# A nanobody against a Bacillaceae DUF1128 protein

The starting design is a 123-residue nanobody that sits on a largely helical target, a DUF1128 domain-containing protein from Bacillaceae, through its CDR2 and CDR3 loops.

Target sequence: MDLSVKSGENVAFMLEQMQKQMQVVNSGVMKPEDYDIEQYDDLKDLHAYVMKKNHFSVRETEGIIQELSDLRKK

Starting nanobody: QVKLEESGGGSVQAGGSLRLSCAASGHTSNVAVIGWFRQVPGKEREGVARINVLIGIAWYADSVRDRFTISQDNAKNTVYLQMNSLKLEDTAIYYCTLREQAGSGMWEGFSVWGQGTQVTVSS

Computed backbone of the complex, before any changes:
Amino acid sequence: MDLSVKSGENVAFMLEQMQKQMQVVNSGVMKPEDYDIEQYDDLKDLHAYVMKKNHFSVRETEGIIQELSDLRKK
Amino acid sequence: QVKLEESGGGSVQAGGSLRLSCAASGHTSNVAVIGWFRQVPGKEREGVARINVLIGIAWYADSVRDRFTISQDNAKNTVYLQMNSLKLEDTAIYYCTLREQAGSGMWEGFSVWGQGTQVTVSS
Repeated sequence: MDLSVKSGENVAFMLEQMQKQMQVVNSGVMKPEDYDIEQYDDLKDLHAYVMKKNHFSVRETEGIIQELSDLRKK
Repeated sequence: QVKLEESGGGSVQAGGSLRLSCAASGHTSNVAVIGWFRQVPGKEREGVARINVLIGIAWYADSVRDRFTISQDNAKNTVYLQMNSLKLEDTAIYYCTLREQAGSGMWEGFSVWGQGTQVTVSS
């Protein structure tokens, strides 16, 4: 998947990858429809951060969820 | 509860650098985001940079991206703003601020503010 191309399909892909990497169950912030193309580059940066990590503490998971929540469209 | 103290402001020629510091003290266990806003007299405050202290990820206003870097030193409860390649339009009062709550929007919900430090960029 070429993430340099901004698309809704790539938004959904990044969120799915993050959900799997973090091993989270059913998070309210993982709905692709809640994100615009305007937030794409910021979401891509967060995705890159998450995909570099192998383990997530509860505090780290909370912090990532907070950032996803901040990136959602109003 | 939580107090913020800014330092490092001053005058510099265009193209120069400054490093701002923000020391947080008091009951800091609930702090989620620390950041910097700036204000030119007669204009609204605008977000500059902010960092999630839980995970260390940072976000920047487009006007300062690639020139400014925010970082944290958890051992000192201190956040820094490294400002490089300064321009005349970076002249402002810079305020350190924090947010304890998530989900408000990237630049919203900040509730504790420092007194500000002046940054002046001259030609």

Numbering runs sequentially along each chain, with no antibody scheme. Every structure and binding outcome here is computed, and nothing has been measured.

In CDR2, Leu54, Ile55, Ile57 and Trp59 lie against the target's helices, Asn52 hydrogen-bonds to them, and Arg50 pairs with target Glu67 and Asp70. In CDR3, Arg99 and the backbone of residues 103 to 105 converge on that same Asp70, while Glu108 pairs with target Lys74. Each mutant is compared with the parent, the best design so far. Changes are always in the nanobody, and the residues they touch are the target's.

## 1. Gly105Arg

Gly105 in CDR3 hydrogen-bonds to Asp70 through its backbone. Gly105Arg appears to impair predicted binding. The mutant has no reliable docked position, possibly because the loop needs glycine's flexibility or small size here.

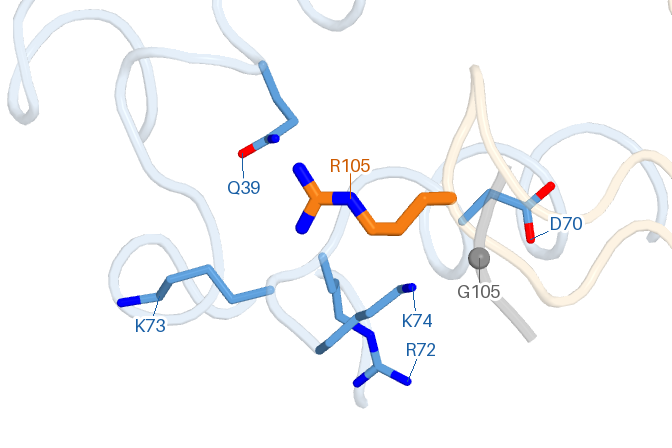
Gly105Arg near target Asp70, Arg72 and Lys73, with the old residue in gray, the new in orange and the target's in blue. These views use one predicted model apiece and draw its polar contacts as dashes; the text goes by what most predictions agree on, which may be fewer bonds.

## 2. Leu54Arg + Ile55Phe + Ser104Ala

Leu54 rests on Arg59 and Gly63. Ile55 contacts Tyr49, Glu60, Gly63 and Ile64, and the Ser104 backbone bonds to Asp70. Predicted binding is diminished by changing them together. The complex becomes uncertain. Added charge beside Arg59 or a bulky ring at 55 could be responsible, but neither is tested alone.

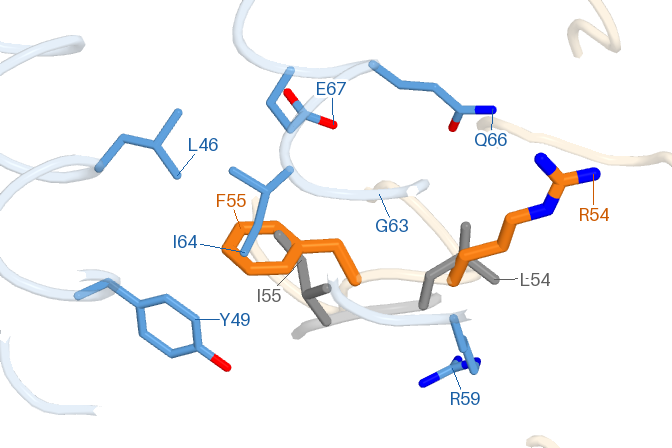
Leu54Arg and Ile55Phe with target Tyr49, Arg59, Gly63 and Ile64.

## 3. Asn52Tyr + Ile55Ser + Gly103Asn

Asn52 hydrogen-bonds to Glu67 and the Gly63 backbone, Ile55 lies between Tyr49 and Ile64, and Gly103 offers its backbone to Asp70. The sequence containing these changes is predicted to bind more loosely. No convincing placement emerges. Crowding at 52 and lost nonpolar surface at 55 are both plausible causes.

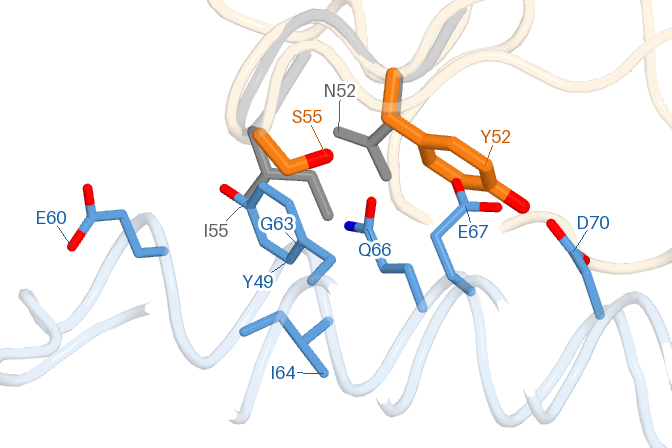
Asn52Tyr and Ile55Ser laid onto the parent's pose, with target Tyr49, Gly63, Ile64 and Glu67.

## 4. Met106Arg

Met106 in CDR3 only grazes Asp42, Asp70 and Leu71. Here Met106Arg keeps predicted binding about steady, and the parent stays. The arginine forms a salt bridge with Asp42, whose benefit may be offset by the cost of stripping water from the charged groups.

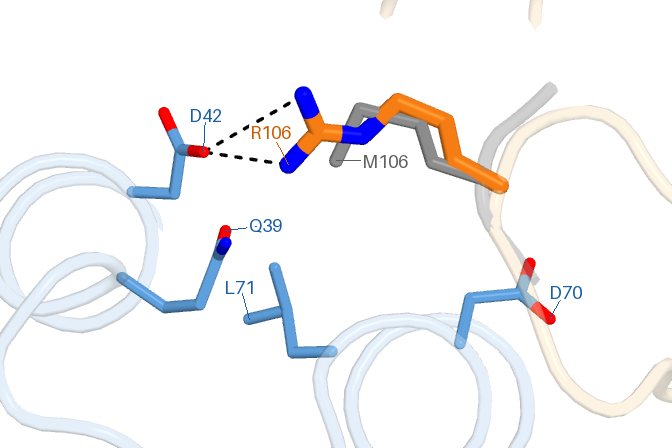
Met106Arg with target Asp42, Asp70 and Leu71.

## 5. Arg99Lys

Arg99 in CDR3 forms a salt bridge with Asp70. The predicted binding outlook for Arg99Lys is positive, and this mutant becomes the parent. Lysine keeps the bridge, while Asn52 gains a hydrogen bond to Gln66 and Leu54 reaches Glu62. A more compact charged tip may fit better among the groups gathered around Asp70.

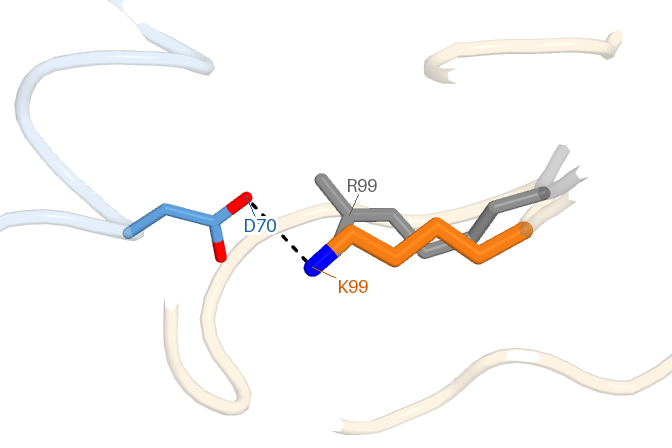
Arg99Lys beside target Asp70.

## 6. Met106Arg on the Lys99 parent

Met106 now leans on Asp42 and shares a backbone-to-backbone hydrogen bond with Asp70. As a result of Met106Arg, predicted affinity falls. Arginine keeps these contacts and adds a salt bridge to Asp42, while Asn52 loses Gln66. The contacts do not clearly explain the decline, but the same change can evidently fare differently in different parents.

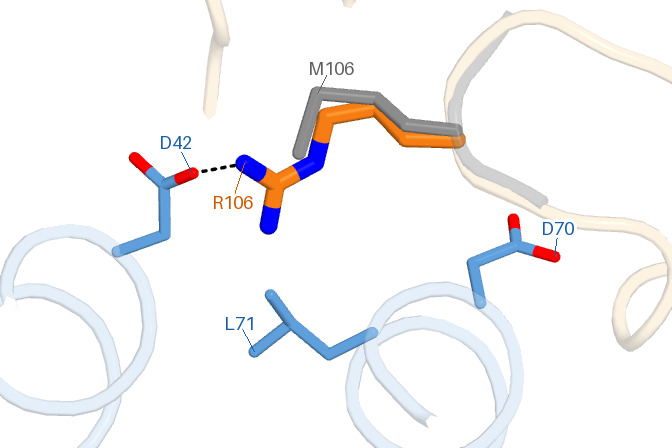
Met106Arg in the Lys99 parent, with target Asp42, Asp70 and Leu71.

## 7. Gly105Asp

Gly105 still bonds to Asp70 through its backbone. Gly105Asp appears to impair predicted binding severely. The aspartate finds no lasting partner and Trp59 leaves Asp45, although Gly103 gains a bond to Ser69. Repulsion from Asp70 may contribute, but arginine also does poorly here, which suggests that the loop needs glycine itself.

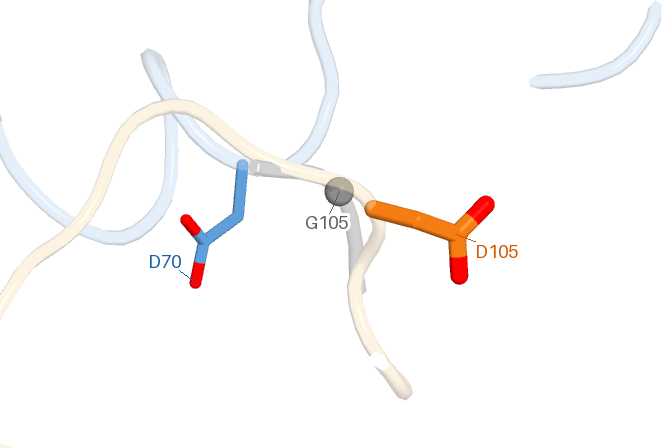
Gly105Asp beside target Asp70.

## 8. Asn52Arg

Asn52 in CDR2 hydrogen-bonds to Gln66, Glu67 and the Gly63 backbone. Predicted binding is greatly diminished by Asn52Arg. The nanobody can no longer be placed with confidence. Although Glu67 offers an opposite charge, arginine is probably too long for a position so close to the helix.

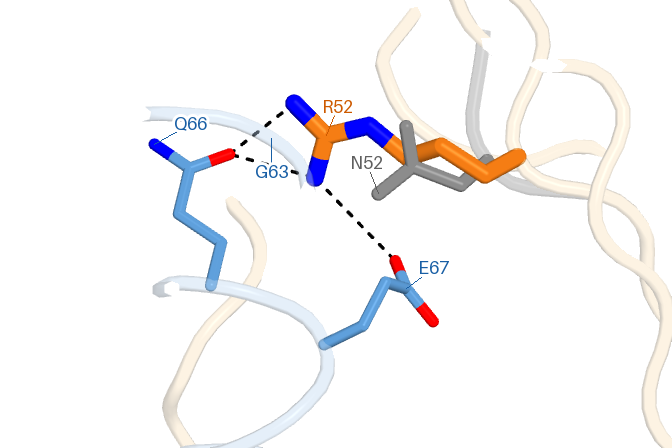
Asn52Arg with target Gly63, Gln66 and Glu67.

## 9. Ser104Glu

Ser104 in CDR3 meets Asp70 through a backbone hydrogen bond. The sequence containing Ser104Glu is predicted to bind about as tightly as the parent, which is retained. Glutamate preserves that bond. Its side chain probably points clear of Asp70, so the extra negative charge costs little.

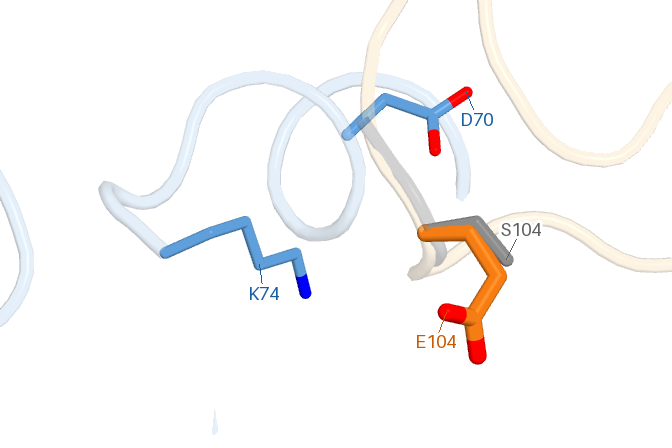
Ser104Glu with target Asp70 and Lys74.

## 10. Ile55Lys + Gly103Ala + Ser104Asn

Ile55 sits against Tyr49, Glu60, Gly63 and Ile64, while the Gly103 and Ser104 backbones bond to Asp70. Here the combined changes lower predicted binding sharply. The docking is unreliable. Putting a charge into the partly nonpolar site of Ile55 is a reasonable suspect, though the CDR3 changes could also matter.

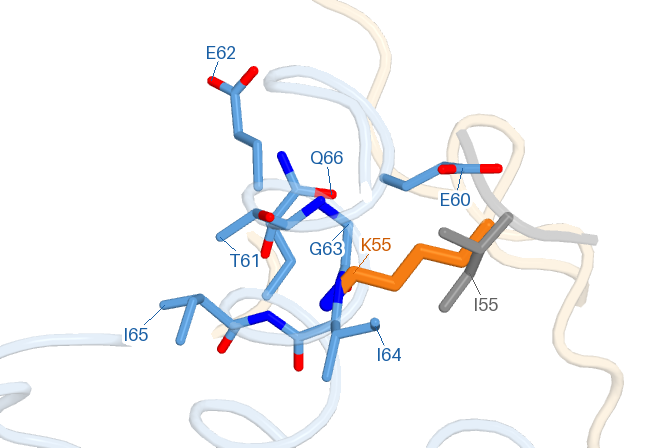
Ile55Lys laid onto the parent's pose, with target Glu60, Gly63 and Ile64.

## 11. Trp59Tyr

Trp59 in CDR2 covers Asp42 and Asp45 and hydrogen-bonds to Glu67. The predicted binding outlook for Trp59Tyr is negative. Tyrosine touches Asp42 and Leu71 but gives up Asp45 and the Glu67 bond. Asn52 loses Gln66, and Leu54 shifts from Glu62 to Arg59. The larger indole seems better shaped to pack and donate a hydrogen bond at once.

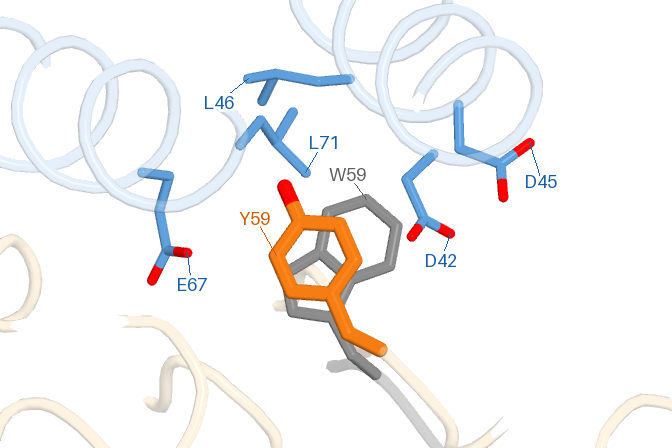
Trp59Tyr with target Asp42, Asp45, Glu67 and Leu71.

## 12. Asn52Gly

The Asn52 hydrogen bonds run to Gly63, Gln66 and Glu67. As a result of Asn52Gly, predicted affinity is neither clearly gained nor lost, so the parent stands. Glycine merely brushes Glu67, while Leu54 picks up Arg59 and Gly103 bonds to Ser69. Set beside the arginine result, this suggests that staying small matters more at 52 than making hydrogen bonds.

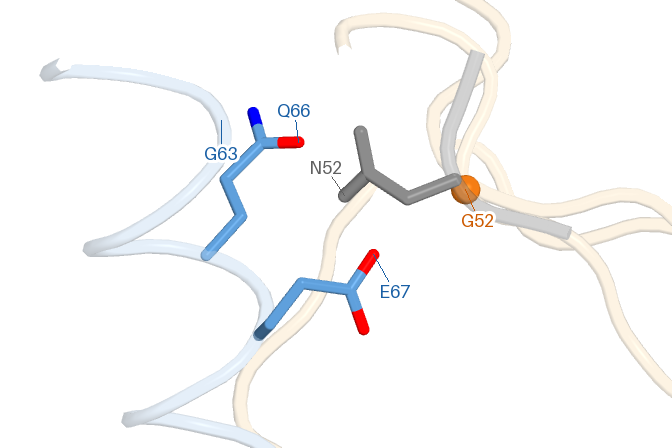
Asn52Gly with target Gly63, Gln66 and Glu67.

## 13. Ile55Met + Gly103Thr + Gly105His

Ile55 nestles by Tyr49 and Ile64, and both glycines present their backbones to Asp70. Together these changes appear to impair predicted binding heavily. The model settles on no trustworthy complex. Losing Gly105 fits the earlier single changes there, but the blame cannot be divided.

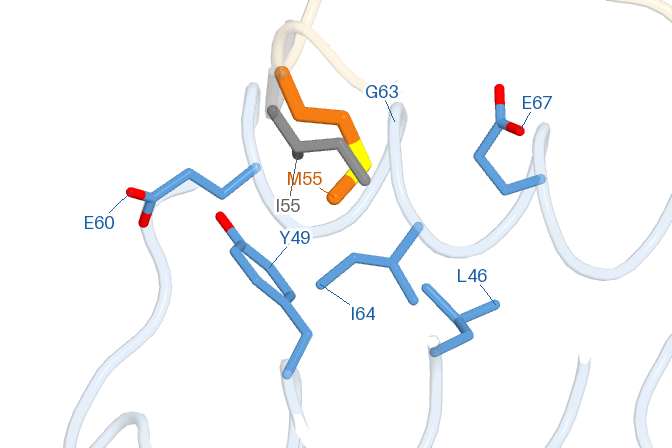
Ile55Met with target Tyr49, Glu60, Gly63 and Ile64.

## 14. Leu54Tyr + Ser104Gly + Gly105Arg

Leu54 lies on Glu62 and Gly63, and residues 104 and 105 make backbone bonds to Asp70. Predicted binding is diminished by this combination. Tyr54 rests on Arg59 and Gly63, but both Asp70 bonds vanish. Arg105 bonds to the Lys73 backbone and sits near the like-charged Arg72. Asn52 and Ala102 lose Gln66, and Trp59 trades Asp45 for Leu71. A disturbed CDR3 loop is a plausible cause, though no change is isolated.

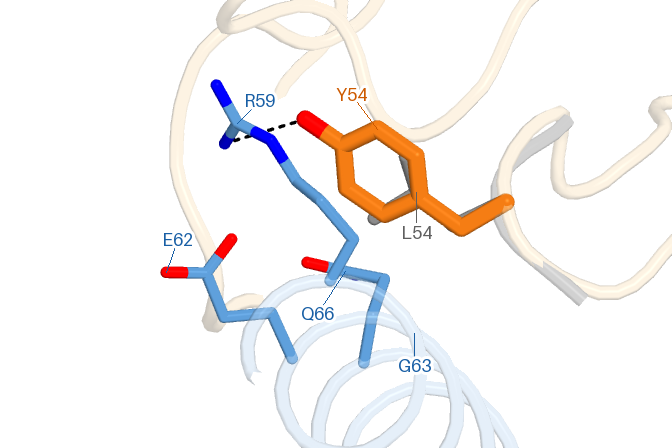
Leu54Tyr with target Arg59, Glu62 and Gly63.

## 15. Ile57Ser

Ile57 in CDR2 makes nonpolar contact with Leu46 and Tyr49. The sequence containing Ile57Ser is predicted to bind far more loosely. Serine only skims Glu67, and Asn52 loses its bond to Gln66. A small polar side chain probably leaves this hydrophobic patch uncovered.

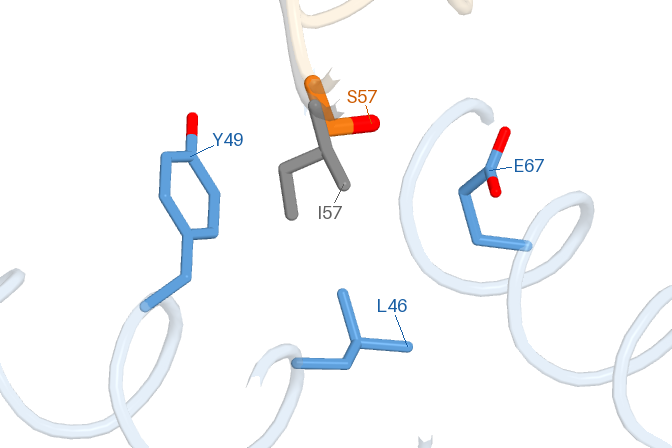
Ile57Ser with target Leu46, Tyr49 and Glu67.

## 16. Arg50Asn

Arg50 in CDR2 forms salt bridges with Glu67 and Asp70. Here Arg50Asn lowers predicted binding drastically. No dependable binding position remains. Short, neutral asparagine presumably can neither span these acids nor balance their charge.

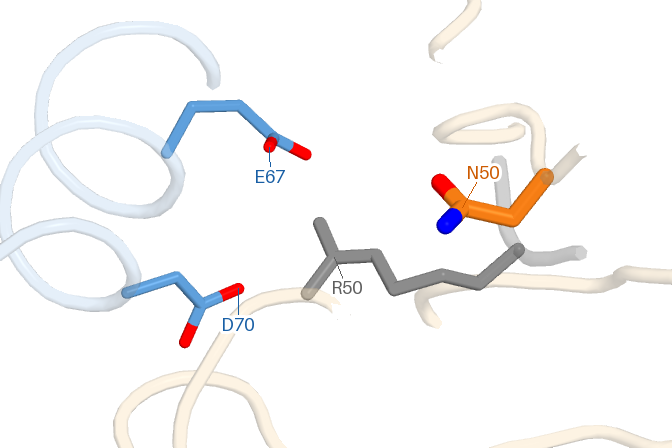
Arg50Asn with target Glu67 and Asp70.

## 17. Lys99Thr

Lys99 pairs with Asp70. The predicted binding outlook for Lys99Thr is negative. Threonine makes no stable contact, Leu54 slides from Glu62 and Gly63 to Arg59, and Asn52 loses Gln66. New contacts from Trp59 to Leu71 and Gly103 to Ser69 do not seem to compensate. Position 99 likely needs a positive charge that reaches Asp70.

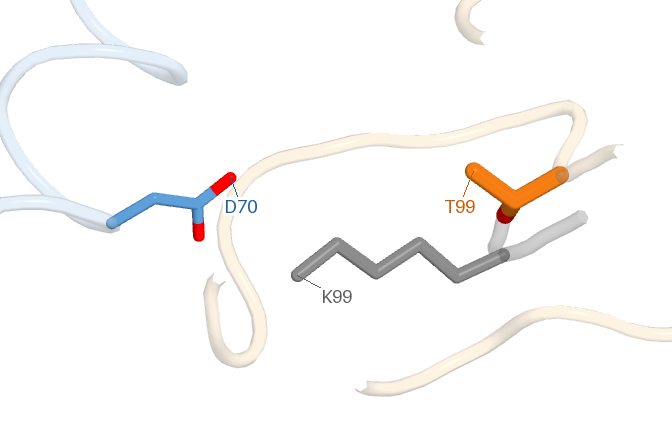
Lys99Thr beside target Asp70.

## 18. Ser104Arg

Ser104 contributes a backbone hydrogen bond to Asp70. As a result of Ser104Arg, predicted affinity rises, and this mutant becomes the parent. Arg104 has only glancing contact with Asp70 and Lys74, and Asn52 loses Gln66, so the contacts do not explain the gain. Longer-range attraction to this acidic face is one possibility, although glutamate here carries no clear penalty.

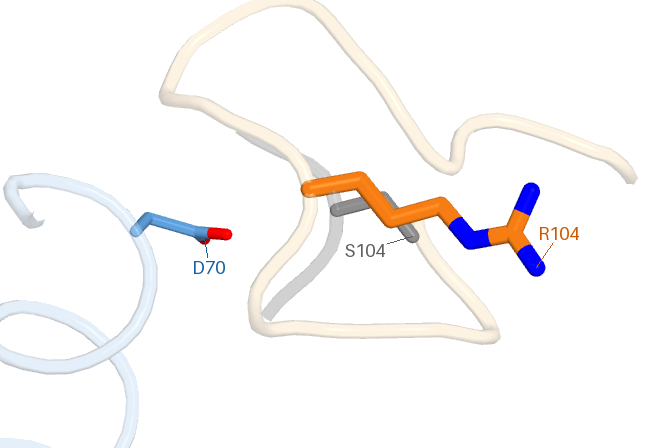
Ser104Arg beside target Asp70.

## 19. Ala102Glu + Gly103Ser + Met106Arg

In this parent, Ala102 lightly touches Gln66 and Ser69, Gly103 grazes Ser69 and Asp70, and Met106 rests on Asp42. These changes together appear to improve predicted binding, and they are kept. Glu102 lies against Ser69, and the Ser103 backbone hydrogen-bonds to it. Arg106 forms a salt bridge with Asp42 and a backbone bond with Asp70, while Ile57 gains Glu67. CDR3 may be better seated overall, but no single change earns the credit, and Met106Arg alone does not help earlier parents.

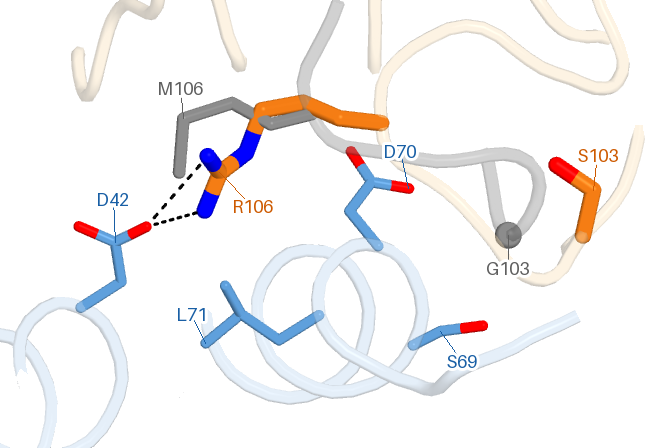
Gly103Ser and Met106Arg with target Asp42, Ser69, Asp70 and Leu71.

## The resulting design

The best design carries Arg99Lys + Ala102Glu + Gly103Ser + Ser104Arg + Met106Arg. Its predicted binding is far better than that of the start, with moderate confidence in the interface.

Final sequence: QVKLEESGGGSVQAGGSLRLSCAASGHTSNVAVIGWFRQVPGKEREGVARINVLIGIAWYADSVRDRFTISQDNAKNTVYLQMNSLKLEDTAIYYCTLKEQESRGRWEGFSVWGQGTQVTVSS

Arg104 now forms a salt bridge with target Asp34, lies along Arg72 and Lys74, and bonds to the Lys73 backbone, despite sharing the charge of Arg72. Gly105 makes a backbone bond with Arg72, and Ala32 and Val33 of CDR1 meet Gln66.

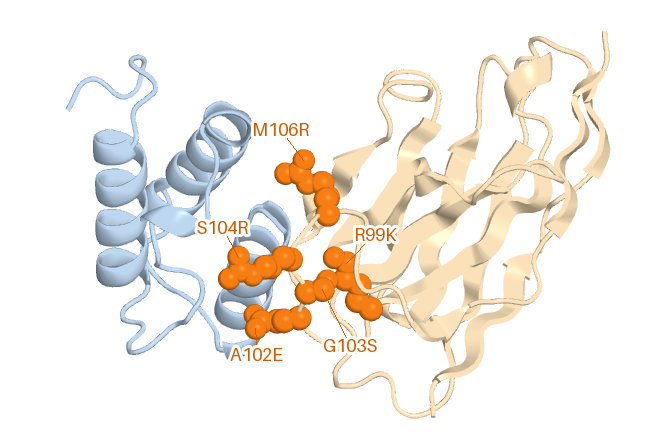
The final complex, with the target in pale blue, the nanobody in pale orange and side chains that differ from the start as orange spheres.

## What this target wants

The predictions favor positive charge aimed at target Glu67 and Asp70. On the nanobody, that means arginine at 50 and a cation at 99, preferably lysine. They also favor Ile57 and Trp59 against the target's helices, a small residue at 52, and glycine at 105. Leu54 and Ile55 are worth keeping around target Gly63, though they are only ever changed in combination.

Position 104 is more permissive and does best with arginine. Glu102, Ser103 and Arg106, facing target Ser69 and Asp42, are supported only as a set.

The predictions disfavor short neutral residues at 50 or 99, bulk at 52, a small polar residue at 57, tyrosine at 59 and either charge at 105. A new salt bridge alone is no assurance of better predicted binding, so each change needs judging in the parent that will carry it.